# Editing a nanobody against a bacterial HIT family protein

Target, a bacterial HIT family protein: MDCCVFCELETVLTENDLAKAFYDNNPVSEGHVLIVPKRHVEDYFALTTDEKNAIDDLLLKCKVDLDDRYTPAGYNIGVNCGKDAGQTIFHCHVHLIPRYIGDVADPTGGVRGVIPEKQNYKS

Starting binder, a 116-residue nanobody: EVQLQASGGGLVQAGGSLRLSCAASRSDIEIYVFGWYRQAPGKQRELVASISKKGRSLYPDSVKGRFAISRDNAENTVYLQMNSLKPEDTAVYYCNTWVRGLRDFWGQGTQVTVSS

Predicted starting complex, target first:
Amino acid sequence: MDCCVFCELETVLTENDLAKAFYDNNPVSEGHVLIVPKRHVEDYFALTTDEKNAIDDLLLKCKVDLDDRYTPAGYNIGVNCGKDAGQTIFHCHVHLIPRYIGDVADPTGGVRGVIPEKQNYKS
Amino acid sequence: EVQLQASGGGLVQAGGSLRLSCAASRSDIEIYVFGWYRQAPGKQRELVASISKKGRSLYPDSVKGRFAISRDNAENTVYLQMNSLKPEDTAVYYCNTWVRGLRDFWGQGTQVTVSS
Repeated sequence: MDCCVFCELETVLTENDLAKAFYDNNPVSEGHVLIVPKRHVEDYFALTTDEKNAIDDLLLKCKVDLDDRYTPAGYNIGVNCGKDAGQTIFHCHVHLIPRYIGDVADPTGGVRGVIPEKQNYKS
Repeated sequence: EVQLQASGGGLVQAGGSLRLSCAASRSDIEIYVFGWYRQAPGKQRELVASISKKGRSLYPDSVKGRFAISRDNAENTVYLQMNSLKPEDTAVYYCNTWVRGLRDFWGQGTQVTVSS
């Protein structure tokens, strides 16, 4: 019995031989996509080179589709590796998060915001 | 299901041009996104051009300004115009397509060889 929610997911935006992409059920922005390996592997560091290449290809394909549909002003890409980095589902998932002008007051620092008080590096 | 047939490869001198074609088996290609990829021996496959349903084109810096992707929905064909070719453009070129809800589909490759 393999009951991983990402392993069992069959409805996708797109997929290739080793990876699949789908919308996040709890999006932080319109068009927020998750890209996962088809193999049950815990985090990014356990991916094979072929799996990383497959995920990168889906990142590019999803960006093409998201640009067409939503015309975002930018993107953040990120992976939570480990419980103390905020990982809650232990099947590797890469976040592709479209960003829009004005979606936050000051987006400076971007992914530095994983530690919120350290996001903006200006004094 | 979409079947893709890529053609137009060959041997060309550096500085020359080639035009690749990717014929699709369906008459409704306007709902599909297309990409051209290339793969040299021992290297990973890389995207060199994509064209969205709305006609937006994307190119990596390595080919920007030299390659142009276009689509002719009436002829169910996607093209890659390759200008100012260099020996490092030598590769097998593949067309690929995808649409929401389906896996991607690949065509057979066509060899492009750029001689110095």

The site combined an acid-rich helical face of the target, including D57, K61, V64, D65, D68 and R69, with a strand carrying L13, T14 and E15. The binder's CDR3 ran along that strand, its CDR2 reached target D68, and its framework residues Y37 and Q44 hydrogen-bonded to target D57 and N53. Numbering is sequential along each chain, with no antibody scheme.

Nothing here was made or assayed, and all structures and binding outcomes were computed. Each mutant was built from and compared with the template, the best design up to that point.

## V33L

V33L, applied to the starting binder, yielded a much looser predicted binder. V33, in CDR1, had only grazed target V64 and D65. Leucine adds one carbon and might have closed that gap, but the mutant had no reliable pose, so contacts could not explain the loss.

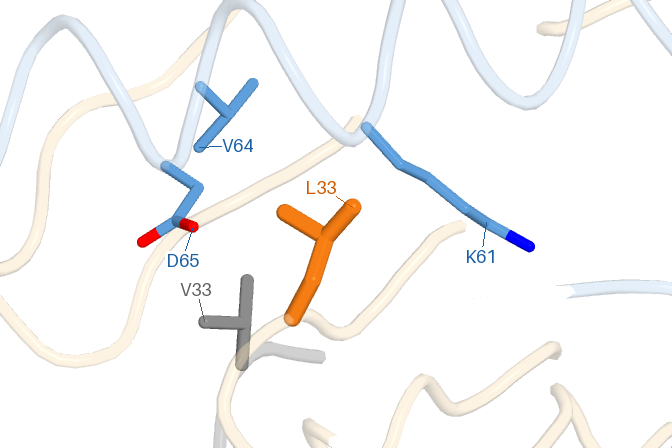
V33L near target K61, V64 and D65, with the old side chain gray, the new one orange and target residues blue. In every panel, a dashed line is a polar contact in that particular model; a bond that most other predictions lack is treated as absent in the text.

## K53R + R100L + L102R

The predicted interface of K53R + R100L + L102R was better than the template's. In CDR2, K53 had scarcely reached target D68, whereas R53 formed salt bridges with both D65 and D68, though it lay near target R69. In CDR3, R100 had packed on target L13 with its charge also close to R69. L100 removed that like-charge pairing, nestled against target L13, T14, C62, D65 and L66, and hydrogen-bonded through its backbone to D65 and R69. Position 102 remained marginal.

Matching a cation to the acids and a hydrocarbon to the largely nonpolar patch plausibly helped, although no edit was isolated. All three were carried forward.

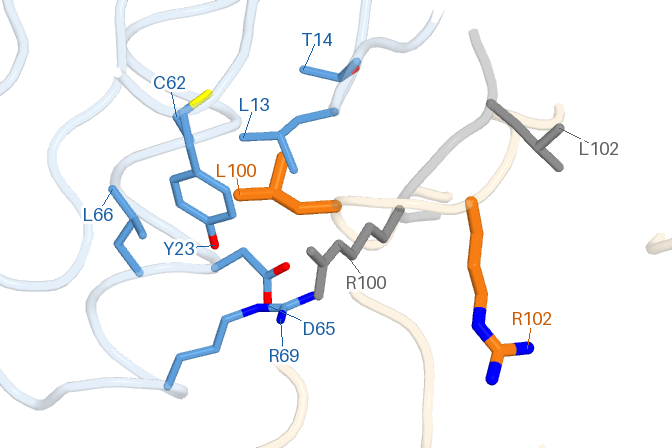
R100L and L102R near target L13, T14, Y23, C62, D65, L66 and R69.

## V33L + R56I + D104F

According to the model, V33L + R56I + D104F greatly diminished binding. In the template, V33 packed on target V64, R56 in CDR2 hydrogen-bonded to the backbone of target D67, and D104 in CDR3 paired with target K61. Isoleucine and phenylalanine cannot supply those polar contacts, which may have mattered, but no dependable pose emerged.

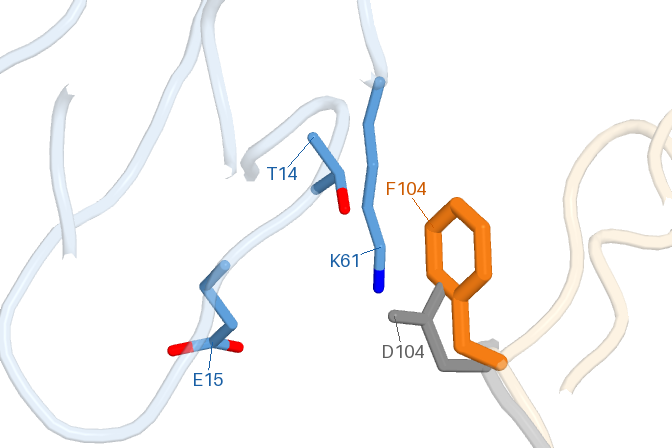
D104F overlaid on the template's pose, near target T14, E15 and K61.

## R56L + G101D + D104T

Swapping in R56L + G101D + D104T left a far weaker predicted binder, with no trustworthy placement. The edits removed the side chains that bonded to target D67 and K61. They also put an acid at binder position 101, where glycine had made a backbone-to-backbone hydrogen bond with target L13. Any of these could have been responsible.

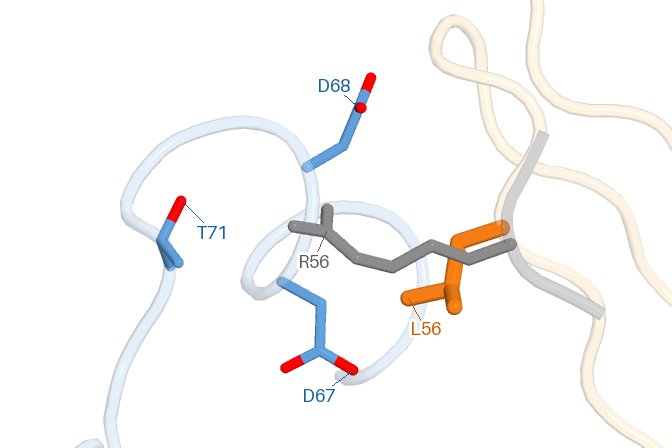
R56L near target D67, D68 and T71.

## R53K + V99A + L100E

R53K + V99A + L100E yielded a binder predicted to be about equivalent to the template. K53 gave up the salt bridges to target D65 and D68, and position 99 in CDR3 stayed peripheral. E100 kept only target L13 from leucine's packing partners, but formed a salt bridge with target R69. That charge pair, with new hydrogen bonds from binder W98 to target D65 and binder R102 to target T14, may have offset the losses. The template was retained.

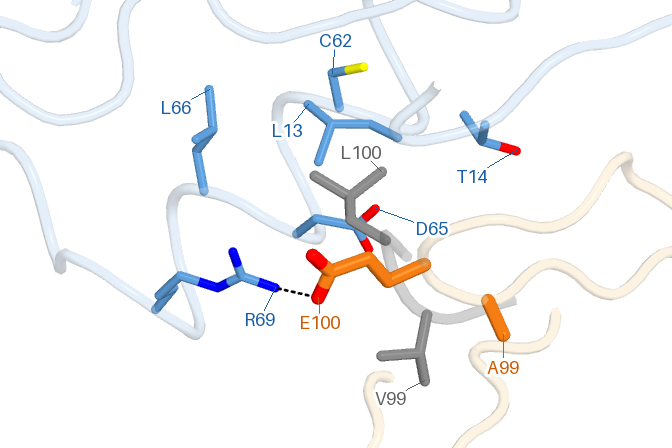
L100E and V99A near target L13, T14, C62, D65, L66 and R69.

## V33L

With V33L alone on the current template, the modelled interface improved. Valine had packed on target V64, and the longer leucine reached both V64 and D65, while binder Y37 lost its packing on target K61. The same edit had been very costly in the starting binder, so its value depended on context. Perhaps R53 and L100 now held the binder where the extra carbon could fit. L33 was carried forward.

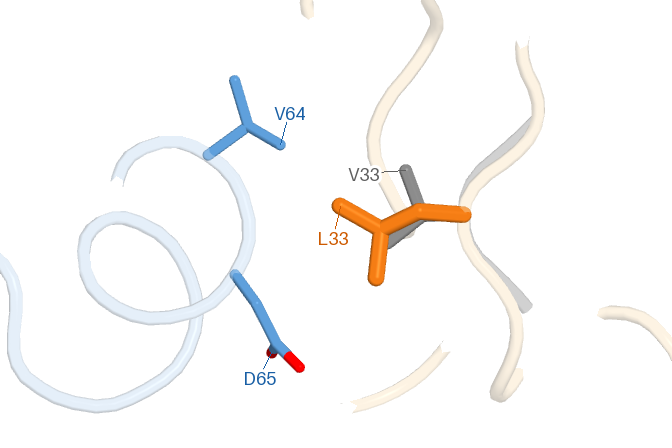
V33L near target V64 and D65.

## L33Y + R53K + W98Y + L100M

From the model's output, L33Y + R53K + W98Y + L100M likely diminished binding. The pose shifted, with Y33 lying on target L60, K61 and V64. In CDR3, Y98 packed on target T14, K61 and D65 but lacked tryptophan's hydrogen bond to the K61 backbone. K53 lost both salt bridges, and M100 packed only on target L13. Binder Y37 and Q44 also lost contacts, so the cost could not be assigned to one edit.

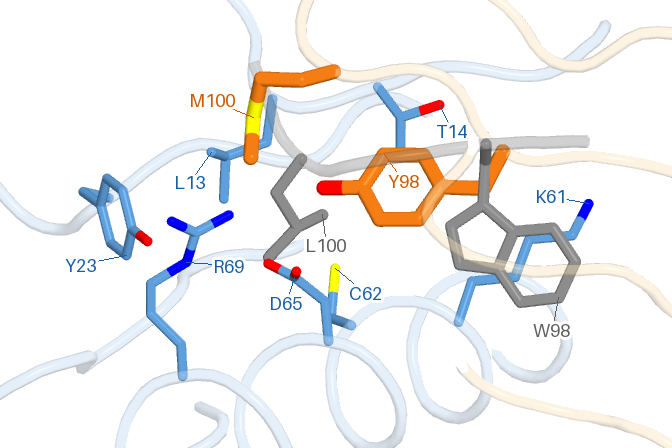
L100M and W98Y near target L13, T14, Y23, K61, C62, D65 and R69.

## V99A

With V99A swapped in, the binder ended up much weaker in the prediction. Neither valine nor alanine did more than brush the target. However, neighboring L100 lost its packing on target T14 and C62, and binder R53 its packing on target D68. The effect seemed indirect, perhaps reflecting how CDR3 sat in this particular template.

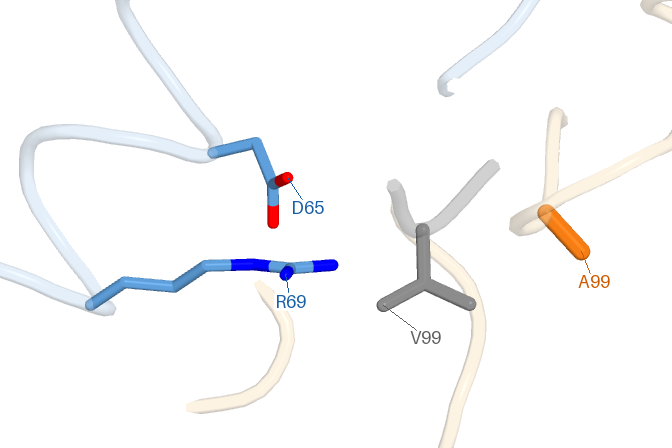
V99A near target D65 and R69.

## L33V + R53K + L100R

L33V + R53K + L100R, which restored three starting residues, yielded a far looser predicted binder. V33 no longer packed on target D65, and K53 kept only a backbone hydrogen bond to target D68. R100 packed on target L13 alone and again brought positive charge close to R69. The result supported L33, R53 and L100 as a group.

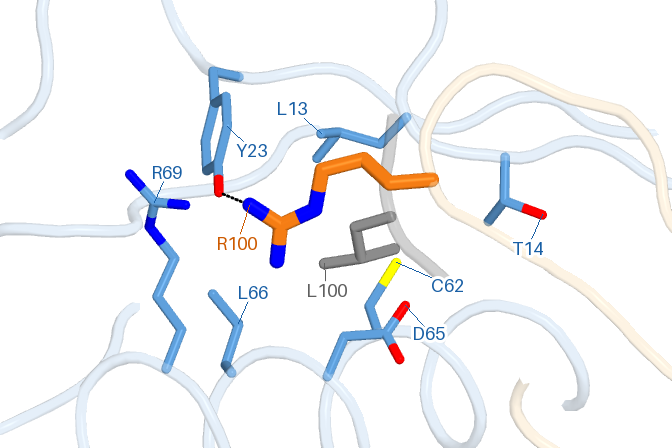
L100R near target L13, T14, Y23, C62, D65, L66 and R69.

## E30S + S57A + V99A + R103G

The computed interface for E30S + S57A + V99A + R103G was better than the template's. Binder positions 30 (CDR1), 57 (CDR2) and 103 (CDR3) had no persistent target contact before or after, and A99 skimmed target L13, D65 and R69 as valine had. Contacts did not explain the gain. Since V99A alone had been strongly unfavorable, its companions may have altered the loops' preferred shapes. All four edits were carried forward.

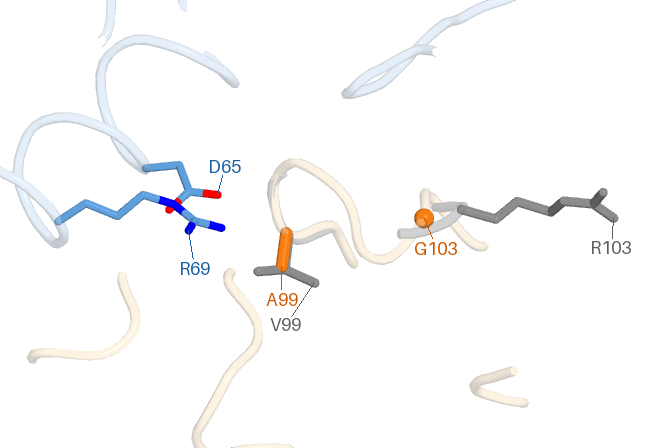
V99A and R103G near target D65 and R69.

## L33S + A99N + L100G

By the model's account, L33S + A99N + L100G reduced binding. S33 traded packing on target V64 and D65 for a hydrogen bond to D65, and N99 remained at the fringe. G100, lacking a side chain, hardly reached target L13, and binder R53 lost both salt bridges. The new hydrogen bonds apparently did not make up for the lost packing and charge pairs.

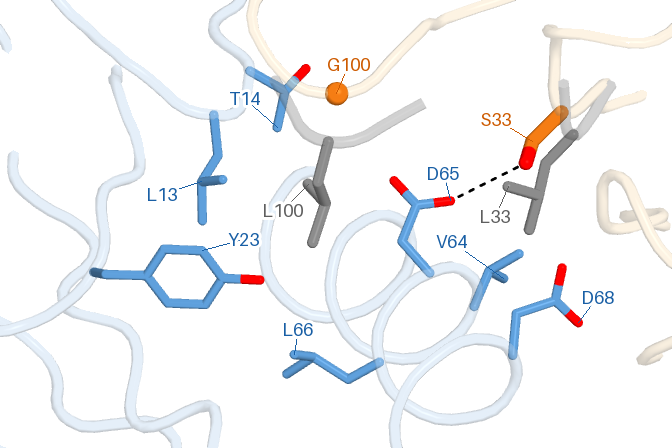
L100G and L33S near target L13, T14, Y23, V64, D65, L66 and D68.

## S52Y

Swapping in S52Y gave a much weaker predicted binder. The small CDR2 serine had hydrogen-bonded to target D68. Tyrosine packed on target V64, D67 and D68 and bonded to D67 instead, while binder K54 lost its packing and hydrogen bond with D68. The ring probably disturbed the close fit of CDR2 around D68, despite touching more of the target itself.

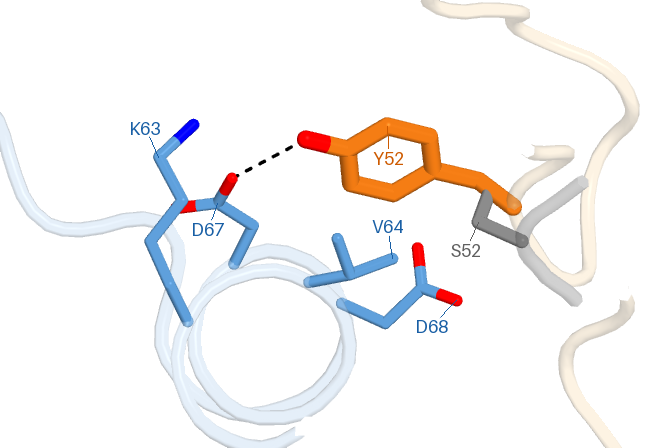
S52Y near target K63, V64, D67 and D68.

## S52F + K54R + D104E

S52F + K54R + D104E yielded a far looser binder in the model, with no credible pose. F52 lacked serine's hydroxyl for target D68. The other edits kept their charges but changed the reach of K54, which had contacted target D68, and D104, which had bonded to target T14 and K61. A ring at 52 was a plausible culprit, given S52Y, but was not isolated here.

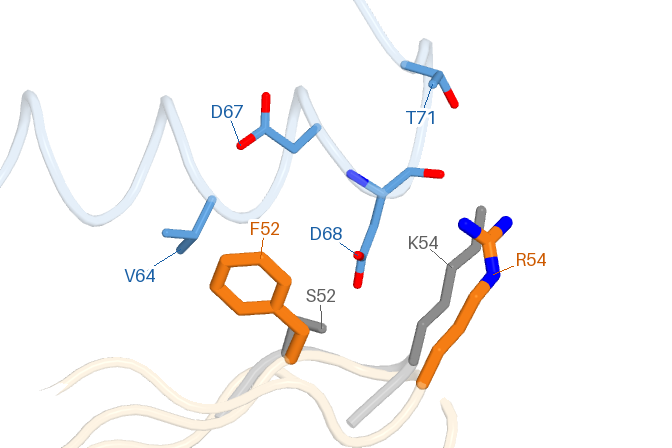
S52F and K54R overlaid on the template's pose, near target V64, D67, D68 and T71.

## L58F + A99R + L100I + G101V

The predicted interface for L58F + A99R + L100I + G101V was far worse than the template's, and the binder could not be placed reliably. L58 in CDR2 had only grazed target L60 and V64, and A99 was similarly marginal. Isoleucine and valine branch next to the backbone, which might have hindered the packing at 100 or the backbone bond from 101 to target L13.

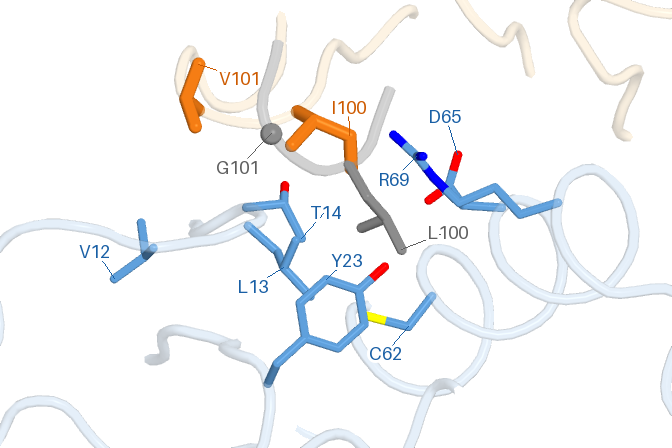
L100I and G101V near target V12, L13, T14, Y23, C62, D65 and R69.

## L33G + S52A + K54M

The model indicated that L33G + S52A + K54M sharply diminished binding. Glycine removed the side chain that packed on target V64 and D65, while alanine and methionine removed the groups that hydrogen-bonded to target D68. With no settled pose, their separate costs remained unknown.

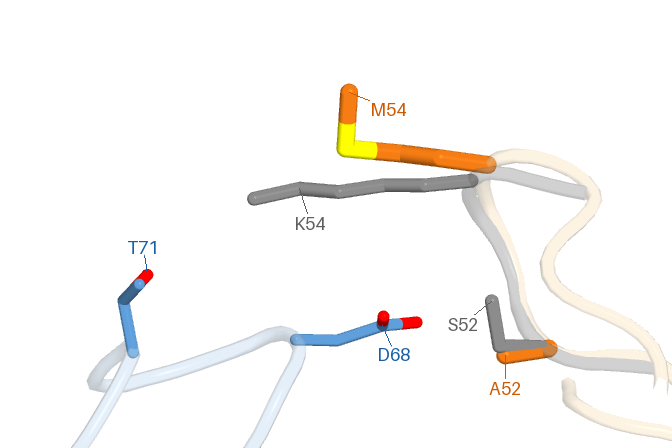
K54M and S52A overlaid on the template's pose, near target D68 and T71.

## L33V + L58Q + D104Y

Once L33V + L58Q + D104Y was swapped in, predicted binding was far weaker and the pose uncertain. The edits shortened the side chain facing target V64 and D65, made a light nonpolar contact polar, and removed the acid paired with target K61. Losing that salt bridge may have contributed.

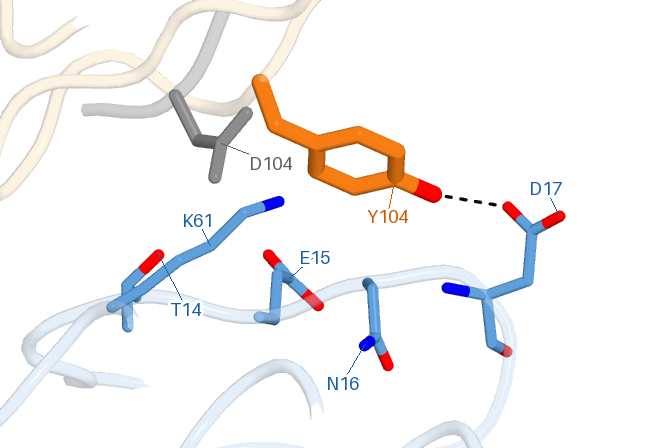
D104Y near target T14, E15, N16, D17 and K61.

## L100K

L100K yielded a much looser predicted binder. Lysine packed on target L13 and R69, but lost leucine's contacts with T14, C62, D65 and L66 and its backbone hydrogen bonds. New contacts from binder R102 and D104 to the target strand did not compensate. This single edit isolated position 100, suggesting that a flexible cation suited the nonpolar patch beside target R69 poorly.

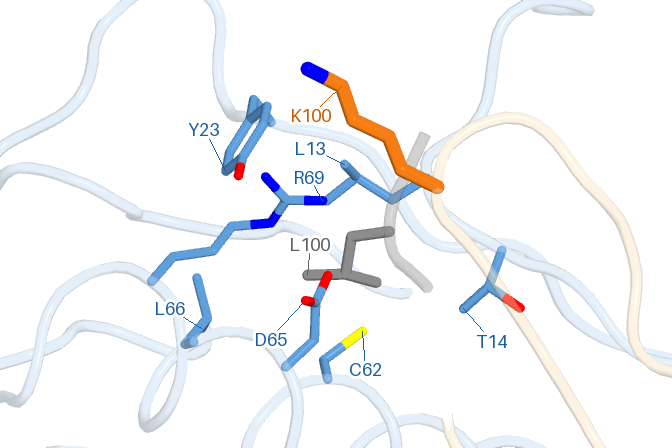
L100K near target L13, T14, Y23, C62, D65, L66 and R69.

## D28N + L33V + R53S + L100E

For D28N + L33V + R53S + L100E, the modelled interface was far worse than the template's, with no reliable pose. D28 in CDR1 had made no lasting contact. The other edits changed the packing side chains at 33 and 100 and removed the cation bridging target D65 and D68. E100 had been tolerated alongside K53 in an earlier template, so glutamate alone could not be blamed.

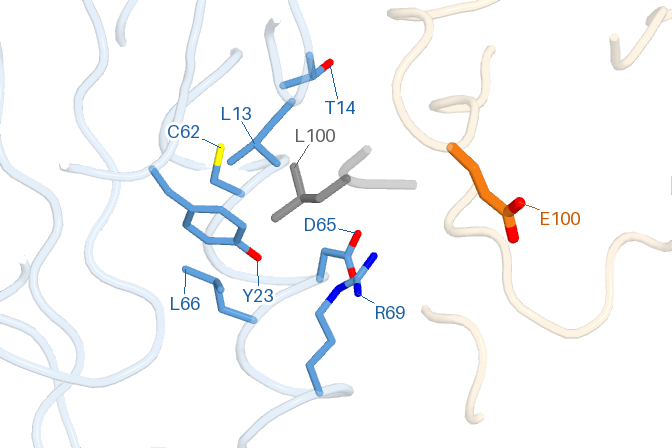
L100E overlaid on the template's pose, near target L13, T14, Y23, C62, D65, L66 and R69.

## N96G + G101L + D104W

On the model's evidence, N96G + G101L + D104W greatly reduced binding, and no convincing pose was found. In CDR3, N96 had hydrogen-bonded to target K61 and D104 had formed a salt bridge with it. Removing both likely left that lysine short of polar partners, while L101 added bulk where the backbone met target L13.

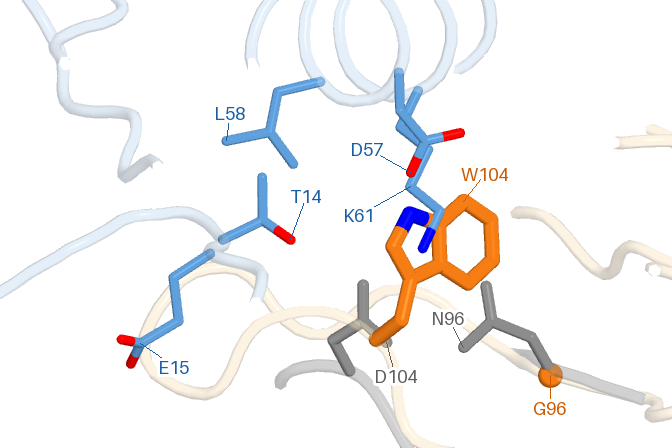
D104W and N96G overlaid on the template's pose, near target T14, E15, D57, L58 and K61.

## What the target wants from a binder

The best design carried E30S + V33L + K53R + S57A + V99A + R100L + L102R + R103G. Its interface was modelled with confidence, and it was predicted to bind far better than the starting nanobody.

Final binder: EVQLQASGGGLVQAGGSLRLSCAASRSDISIYLFGWYRQAPGKQRELVASISRKGRALYPDSVKGRFAISRDNAENTVYLQMNSLKPEDTAVYYCNTWALGRGDFWGQGTQVTVSS

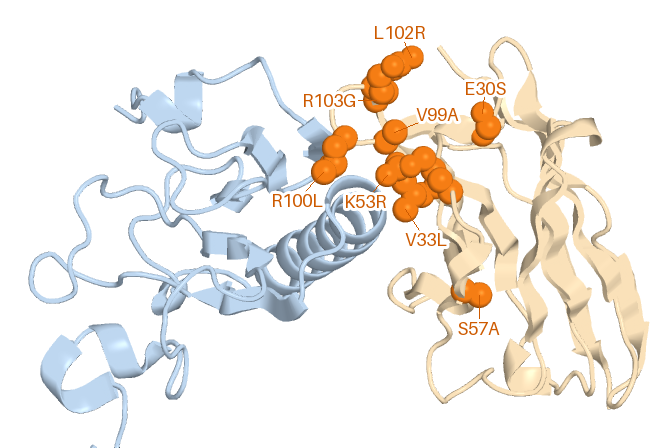
The final complex, with the target pale blue, the binder pale orange and side chains that differ from the start as orange spheres.

The predictions favored leucine at binder position 100, against the patch around target L13, C62 and L66, and, once R53 and L100 were present, leucine at 33 against target V64 and D65. At the acidic end of the helix, they favored R53 bridging target D65 and D68, with a small S52 and with K54 hydrogen-bonding around D68.

Target K61 was met by binder N96, W98 and the acidic D104, while G101 paired with the backbone of target L13. Framework Y37 and Q44, never edited, bonded to target D57, D50 and N53. Every mutant that replaced G101 or D104 fared far worse in the predictions, though always with other edits present.

The predictions argued against an aromatic ring at 52, a positive charge at 100, and stripping the polar partners from target K61 or D68. They also favored judging edits in context, since V33L and V99A were each costly in one setting and part of an improved design in another.